The target is the bacterial tRNA threonylcarbamoyladenosine biosynthesis protein TsaE.

Target sequence: MQKYISRSEDETKAIAAKLAEVSQSNIFALTGNLGTGKTIFAQGFARGLGIKDKIISPTFVLIRQHSIPDTSKVFYHIDLYRPENFNHLGLGEILSDKNSVVLIEWAEKIENILPKHTIKINITKESSYSRLISISKGPTI

Starting minibinder: MEYVDTETIKVGDIVVKVRFDKDDKFAEFEFVRNGNVEVATIGYAEDREEAIELVKEFIEELLR

A model of the two together, with the target as the first chain:
Amino acid sequence: MQKYISRSEDETKAIAAKLAEVSQSNIFALTGNLGTGKTIFAQGFARGLGIKDKIISPTFVLIRQHSIPDTSKVFYHIDLYRPENFNHLGLGEILSDKNSVVLIEWAEKIENILPKHTIKINITKESSYSRLISISKGPTI
Amino acid sequence: MEYVDTETIKVGDIVVKVRFDKDDKFAEFEFVRNGNVEVATIGYAEDREEAIELVKEFIEELLR
């Protein structure tokens, strides 16, 4: 387990970008309460993949797809906050696609289908102005 | 297909193709921004009108 203290949105983005650049895994499970900076993390993560698209995460949008520049890979940004039924949306196929990079917000809702190579990221409020970012391997959240 | 509604809308300068699936009550939409095609899925909408309103809300937030 690796732990980081982030004291700003820019630091959160930098940690996320580094993870995206160096990790050998393609499945990333992001957890944390509302307002802890999950979307800021996603923005930094996408930047680490070279994606220039603006990243927003309104809770009614379940899946977004972005082409990863200079590759044939697709980045899937998934937010499970709202849906109670997503069996028809092909999450299992996405998770098994070796040509994808997947970041899942509220991933505890699908803990039972996460692959063993999943990277888990938890963001918690450390103080009023800092965040603790914990990164570990394995599907158990 | 009779179970798939496709509609093109415009929000600001962005043209958005929207597909609503009435059986599973979700929508998929795509648009081009800054030369890139983006695709997104709305996980639940009661009907086509709600799906369109949610797409507009997403695009408006994106443009903000």
């Amino acid at each position: 387990m690796q732990k980081y203290i982030s004291r700003s949105e820019d630091e959160t983005k930098a940690i996320a970008a580094k993870l995206a650049e160096v990790s050998q895994s393609n499945i990333f499970a992001l957890t944390g309460n509302l307002g802890t900076g999950k979307t800021i993390f996603a923005q930094g993560f996408a930047r680490g993949l070279g994606i220039k698209d603006k990243i927003i995460s309104p809770t009614f949008v379940l899946i977004r797809q972005h082409s990863i520049p200079d590759t044939s890979k697709v980045f899937y940004h998934i937010d499970l906050y709202r849906p109670e039924n997503f069996n028809h949306l092909g999450l299992g196929e996405i998770l098994s696609d070796k040509n994808s990079v997947v970041l899942i917000e509220w991933a505890e809702k699908i803990e039972n289908i996460l692959p063993k190579h999943t990277i888990k990221i938890n963001i918690t409020k450390e103080s009023s102005y800092s965040r603790l970012i914990s990164i570990s391997k394995g599907p158990t959240i | 297909m009779e179970y798939v509604d496709t509609e093109t809308i415009k929000v600001g300068d962005i043209v958005v193709k929207v597909r609503f699936d009435k059986d599973d009550k979700f929508a998929e939409f795509e648009f081009v921004r800054n030369g890139n095609v983006e695709v997104a899925t709305i996980g639940y909408a009661e009907d086509r009108e709600e799906a369109i309103e949610l797409v507009k809300e997403f695009i408006e937030e994106l443009l903000r």

All structures and effects on binding described here come from computation, not from experiment.

The first variant is Phe58Ser/Glu61Lys, in the binder's helix. Phe58 lies against target Ile56, Pro58, Phe60, Val61 and Arg64, and Glu61 against Ile56. The change is predicted to hurt binding, so the starting design remains the incumbent. No reliable bound arrangement emerges, plausibly because serine cannot cover this largely hydrophobic patch, though the charge reversal may contribute.

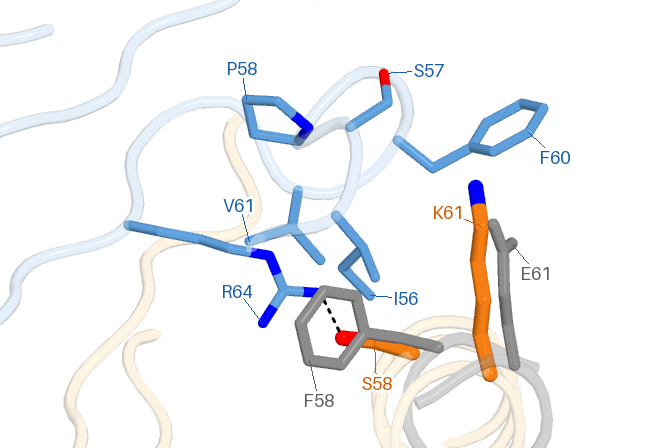
Phe58Ser/Glu61Lys, with old side chains gray, new ones orange, and target Ile56, Ser57, Pro58, Phe60, Val61 and Arg64 blue. Throughout, dashed lines are the polar contacts of just the one model drawn; the discussion ignores those that don't recur across predictions.

Thr41Tyr/Arg64Tyr alters the binder's fourth strand and its last residue. Thr41 pairs its backbone with target Leu62 and Ile63 and packs against Ile63, while binder Arg64 makes a backbone hydrogen bond to target Lys54. Placed in the incumbent, the pair shifts predicted binding very unfavorably. The complex cannot be modelled with confidence; tyrosine may crowd the paired strands, but neither replacement is isolated.

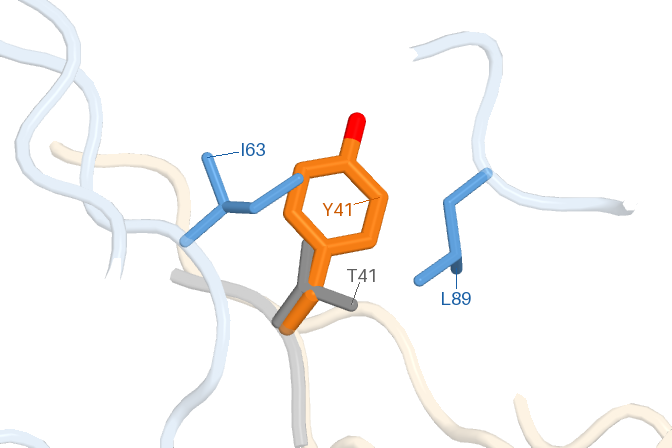
Thr41Tyr beside target Ile63 and Leu89.

Phe26Gly/Glu38Ala removes a third-strand ring that touches target His88 and Leu89, and a fourth-strand carboxylate close to target Asp53. The computed verdict on binding is strongly unfavorable. The binder again finds no dependable placement. Glycine probably sacrifices both packing and strand stability, outweighing any relief of charge repulsion.

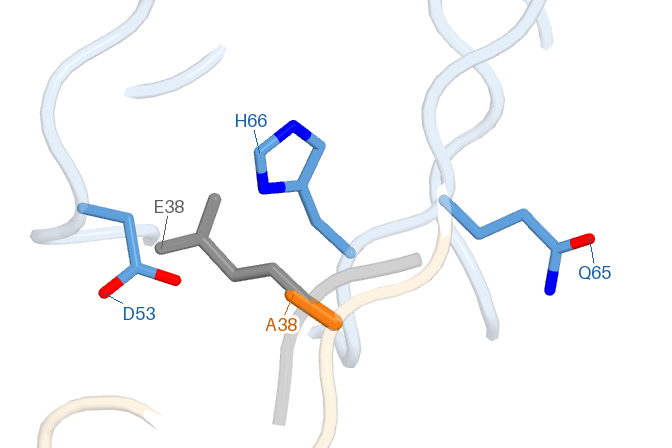
Glu38Ala beside target Asp53, Gln65 and His66.

Phe26Gln/Gly43Asp changes the same ring, along with a loop glycine whose backbone bonds to that of target Phe60. With both in the sequence, affinity is expected to be much lower. There is no trustworthy complex to inspect, but glutamine may be too polar for target Leu89, or aspartate may fit poorly where glycine sits.

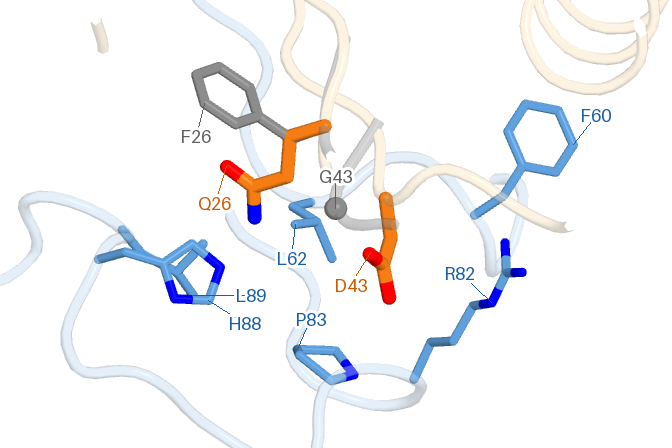
Phe26Gln/Gly43Asp with target Phe60, Leu62, Arg82, Pro83, His88 and Leu89.

Asp24Tyr/Ala40Tyr enlarges a loop residue resting on target His88 and a fourth-strand alanine that only grazes target Val61, Ile63 and Arg64. The modelled effect on binding is neutral, and the incumbent stays. Tyr24 keeps the histidine contact and Tyr40 reaches target Val61, Arg64 and His66. Losses elsewhere, including Phe58's contact with target Arg64, may cancel the gain.

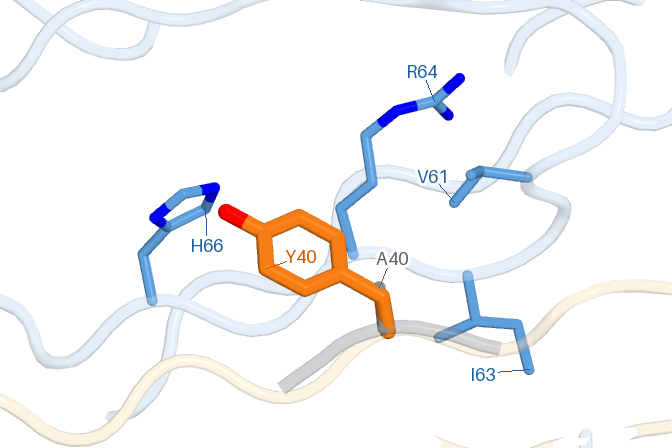
Ala40Tyr among target Val61, Ile63, Arg64 and His66.

Val39Ile/Leu54Trp changes a strand residue paired with target Gln65 and a helix residue touching target Phe60. Predicted binding goes up, and this variant becomes the incumbent. Both contacts persist, while binder Ile42 now meets target Phe60 and Val61, and Phe26 reaches target Leu62. The larger side chains seem to tighten the hydrophobic packing, though their shares cannot be separated here.

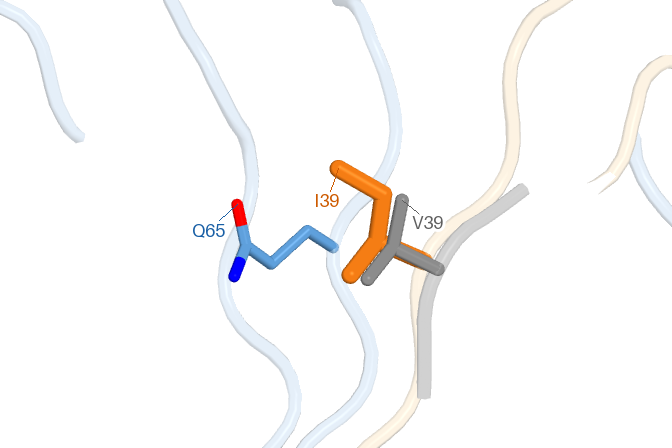
Val39Ile beside target Gln65.

Ile39Tyr replaces the new isoleucine, which packs against target Gln65 and bonds to its backbone. The change is predicted to hurt binding. Tyrosine keeps both interactions, but binder Asn36 loses its hydrogen bond to target Asp53. A compact, beta-branched residue may support this strand better.

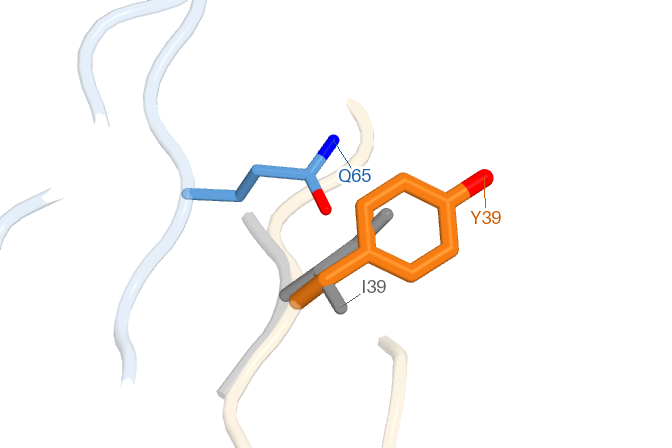
Ile39Tyr beside target Gln65.

Trp54Phe shrinks the aromatic group lying on target Phe60. In the incumbent, it shifts computed binding unfavorably. Phenylalanine still touches Phe60, and binder Tyr44 gains target Arg82, but Thr41 no longer packs against target Ile63. The smaller ring may seat the binder differently.

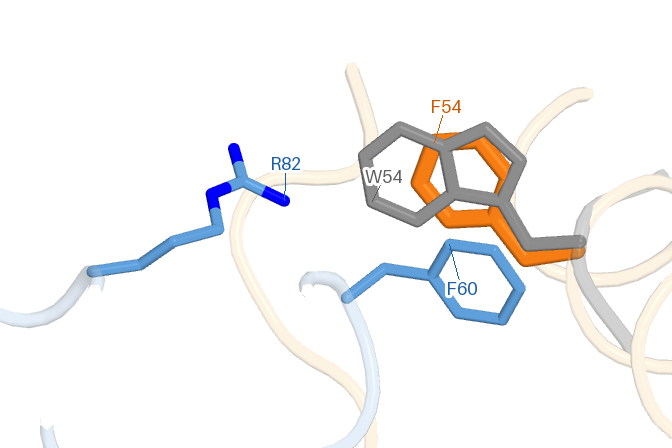
Trp54Phe with target Phe60 and Arg82.

Trp54Met exchanges the same indole on Phe60 for a flexible chain. The prediction for binding is unfavorable. Methionine retains that contact and binder Asp24 regains target His88, but Met1, Phe26 and Ile42 lose target Leu89, Leu62 and Phe60, respectively. Tryptophan's bulk apparently supports packing beyond its own site.

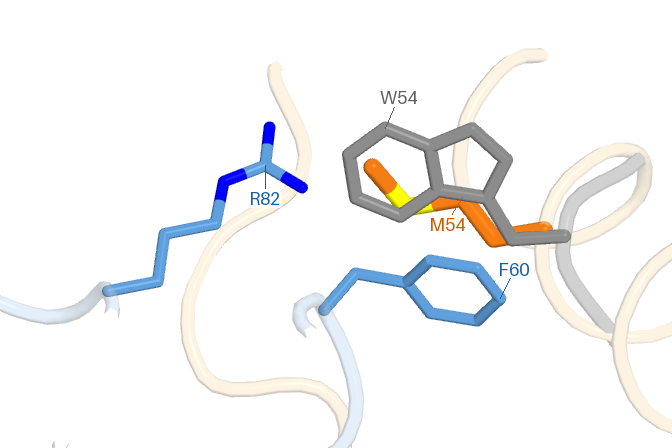
Trp54Met with target Phe60 and Arg82.

Next comes Phe26Leu/Glu38Gln. Phe26 touches target Leu62, His88 and Leu89, while Glu38 forms a salt bridge with target Arg64 but sits near the like-charged Asp53. Once both are replaced, expected affinity is higher, making this the incumbent. Leu26 holds His88 and Leu89, Gln38 hydrogen-bonds to both Asp53 and Arg64, and Gly43 gains a backbone bond to target Arg82. A neutral amide, able to donate and accept, plausibly suits a site between opposite charges, although leucine may also contribute.

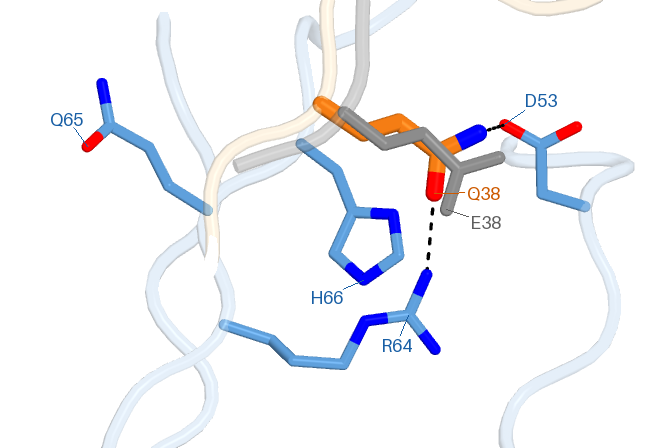
Glu38Gln with target Asp53, Arg64, Gln65 and His66.

Phe58Leu trims the helix residue covering target Ile56, Pro58, Phe60, Val61 and Arg64. Against the incumbent, the computed effect is a reduction in binding. Leucine keeps all but Arg64, which binder Leu62 picks up, and Ile42 loses target Val61. The ring probably fills this patch more completely.

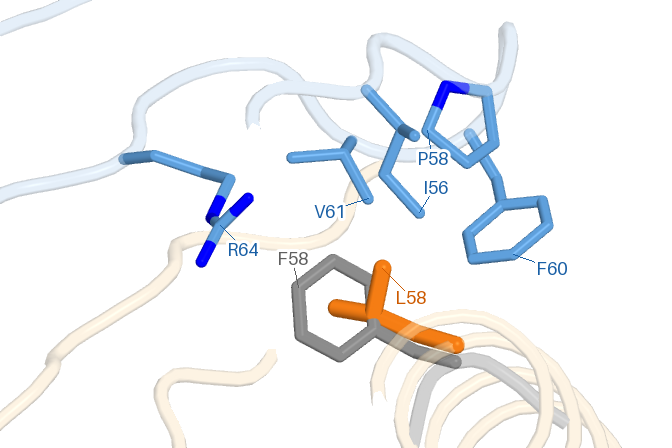
Phe58Leu against target Ile56, Pro58, Phe60, Val61 and Arg64.

Thr41Ile/Tyr44Pro changes the threonine paired with target Leu62 and Ile63, and a loop tyrosine that touches target Leu62, Arg82 and Pro83 and hydrogen-bonds to His88. Predicted binding stays put, so neither is kept. Ile41 preserves the strand pairing, while Pro44 touches only Arg82. New contacts from Ala40 to target Arg64 and Trp54 to target Arg82 may offset the loss.

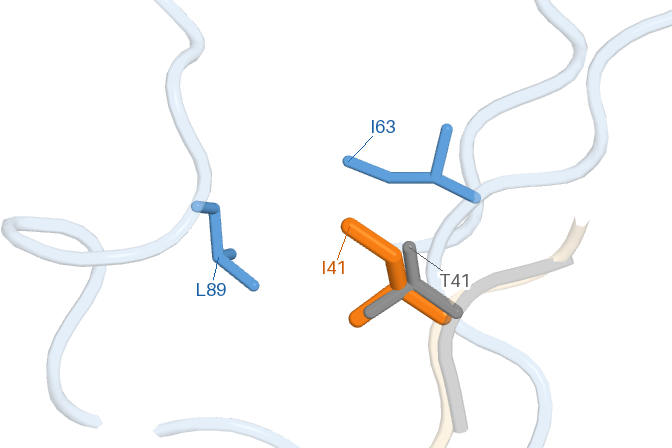
Thr41Ile beside target Ile63 and Leu89.

Tyr44Gln/Arg64Ala replaces that same tyrosine and the binder's terminal arginine, whose backbone bonds to target Lys54. The change is predicted to hurt binding badly. Ala64 keeps its bond, but Gln44 only brushes target Pro83, and the bonds from Gln38 to target Asp53 and Gly43 to target Arg82 disappear. Lost loop packing is a possible cause, though the proline variant shows that tyrosine is not indispensable, and removing the arginine may matter too.

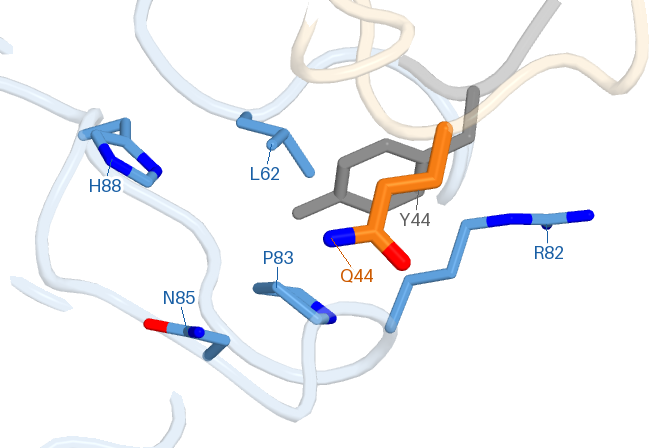
Tyr44Gln with target Leu62, Arg82, Pro83, Asn85 and His88.

Asn36Lys/Trp54Leu alters a strand residue now scarcely reaching target Asp53, and the tryptophan on target Phe60. Introduced into the incumbent, the pair shifts modelled binding sharply for the worse. Lys36 remains peripheral and Leu54 still touches Phe60, but Ile42 loses target Phe60 and Val61. This fits a need for bulk at position 54, without excluding an effect of the lysine.

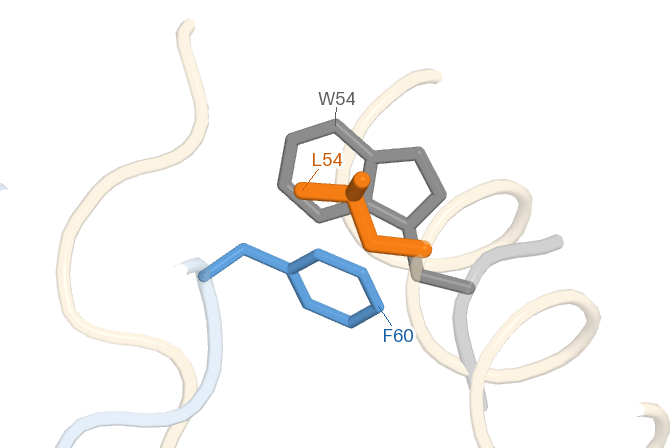
Trp54Leu against target Phe60.

Ala40Leu enlarges a strand residue in marginal contact with target Ile63 and Arg64. The computed call on binding is unfavorable. Yet leucine packs against Arg64, binder Arg33 gains a salt bridge to target Asp53, and Val37 pairs with target Ser67. These added contacts do not explain the result.

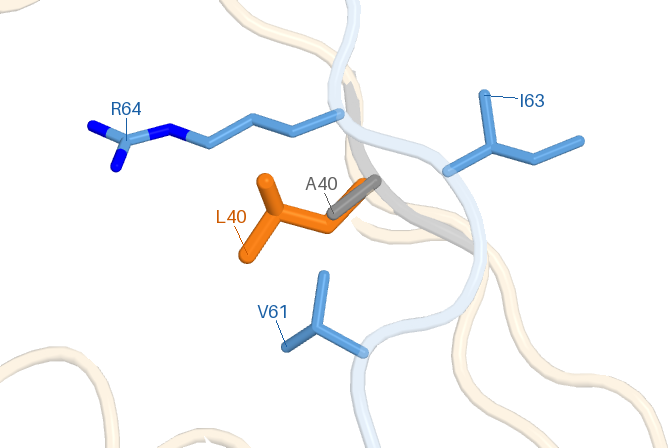
Ala40Leu beside target Val61, Ile63 and Arg64.

Ile39Leu/Trp54Phe changes the residues on target Gln65 and Phe60. With these in place, affinity is expected to be lower. Both direct contacts survive, but Ile42 loses target Val61, Tyr44 loses target Leu62, and Gly43 loses its bond to target Arg82. Phenylalanine alone was already unfavorable at 54, so the leucine's part is uncertain.

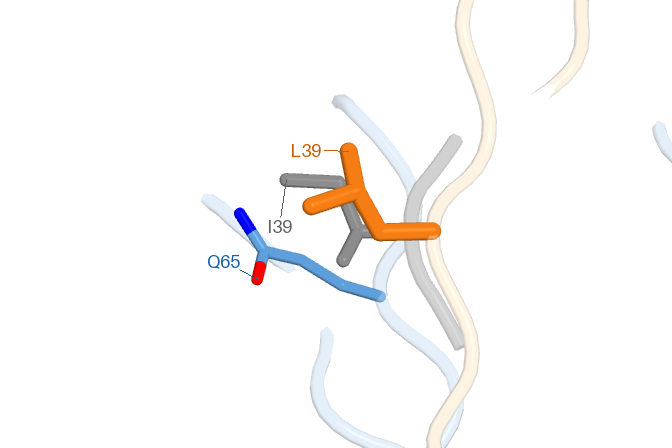
Ile39Leu beside target Gln65.

Arg33Glu/Asn36Gly replaces a third-strand arginine with no lasting target contact and the asparagine at the fringe of target Asp53. The predicted effect on binding is neutral, and the incumbent stands. Glu33 just skims Asp53 and Gly36 holds no contact, suggesting that these positions contribute little here.

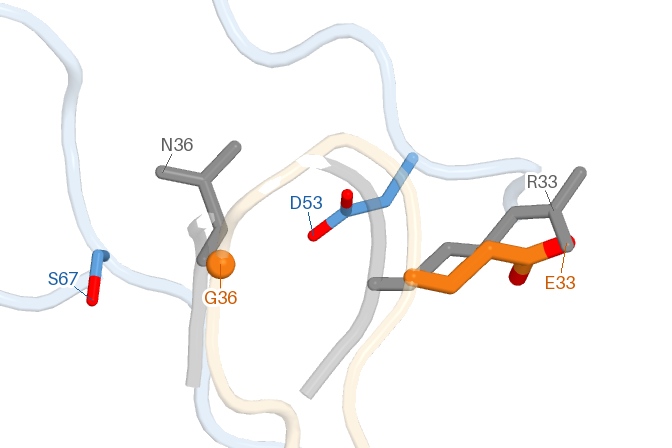
Arg33Glu/Asn36Gly near target Asp53 and Ser67.

Asp24Asn removes the charge from the loop residue resting on target His88. Computed binding goes up, and the replacement is kept. Asparagine retains the packing and adds a hydrogen bond to His88, so the amide appears to be a better partner for this histidine at almost the same size.

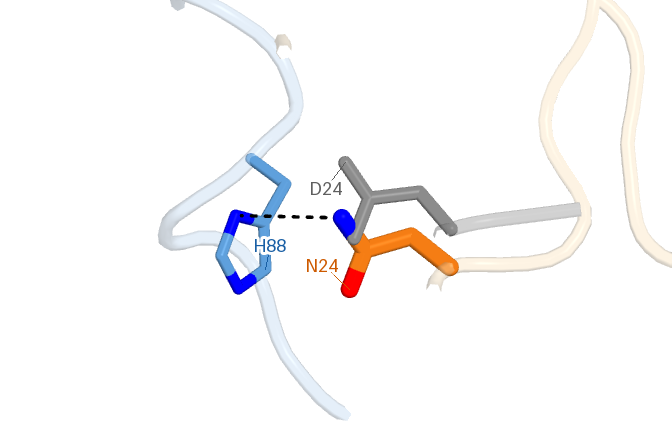
Asp24Asn beside target His88.

The best design carries Asp24Asn/Phe26Leu/Glu38Gln/Val39Ile/Leu54Trp. Its interface is modelled with confidence, and it is predicted to bind far better than the starting design.

Final sequence: MEYVDTETIKVGDIVVKVRFDKDNKLAEFEFVRNGNVQIATIGYAEDREEAIEWVKEFIEELLR

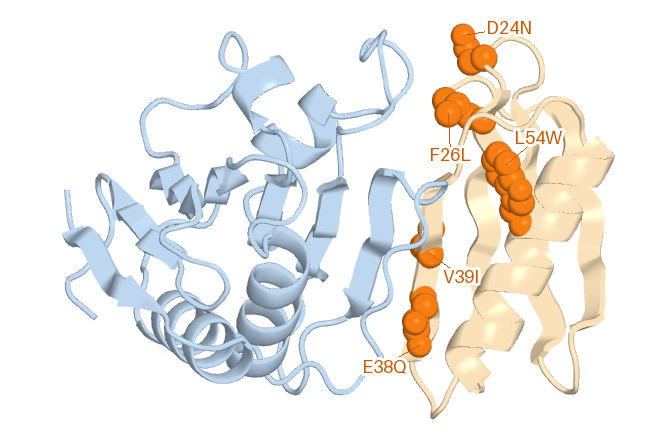
The final complex, with the target pale blue, the binder pale orange, and side chains that differ from the start as orange spheres.

The predictions favor a binder that pairs with the target's strand, using the backbones of residues 39, 41 and 43 to bond with target Gln65, Leu62, Ile63 and Phe60. Along that edge they favor isoleucine at 39, a beta-branched residue at 41, and retaining the small Ala40 and Gly43. Trp54 and Phe58, supported by Ile42, cover the hydrophobic surface around target Phe60, and both positions prefer their large aromatic rings. The best model also places amides at 38, between target Asp53 and Arg64, and at 24, beside target His88. It keeps a hydrophobic residue at 26 against target His88 and Leu89, and Tyr44 against target Leu62, Arg82 and Pro83.

The predictions argue against shrinking binder residues 54 or 58, and against tyrosine at 39 or leucine at 40. Glycine or glutamine at 26, tyrosine at 41, aspartate at 43 and glutamine at 44 also look worth avoiding, though that evidence comes only from paired replacements.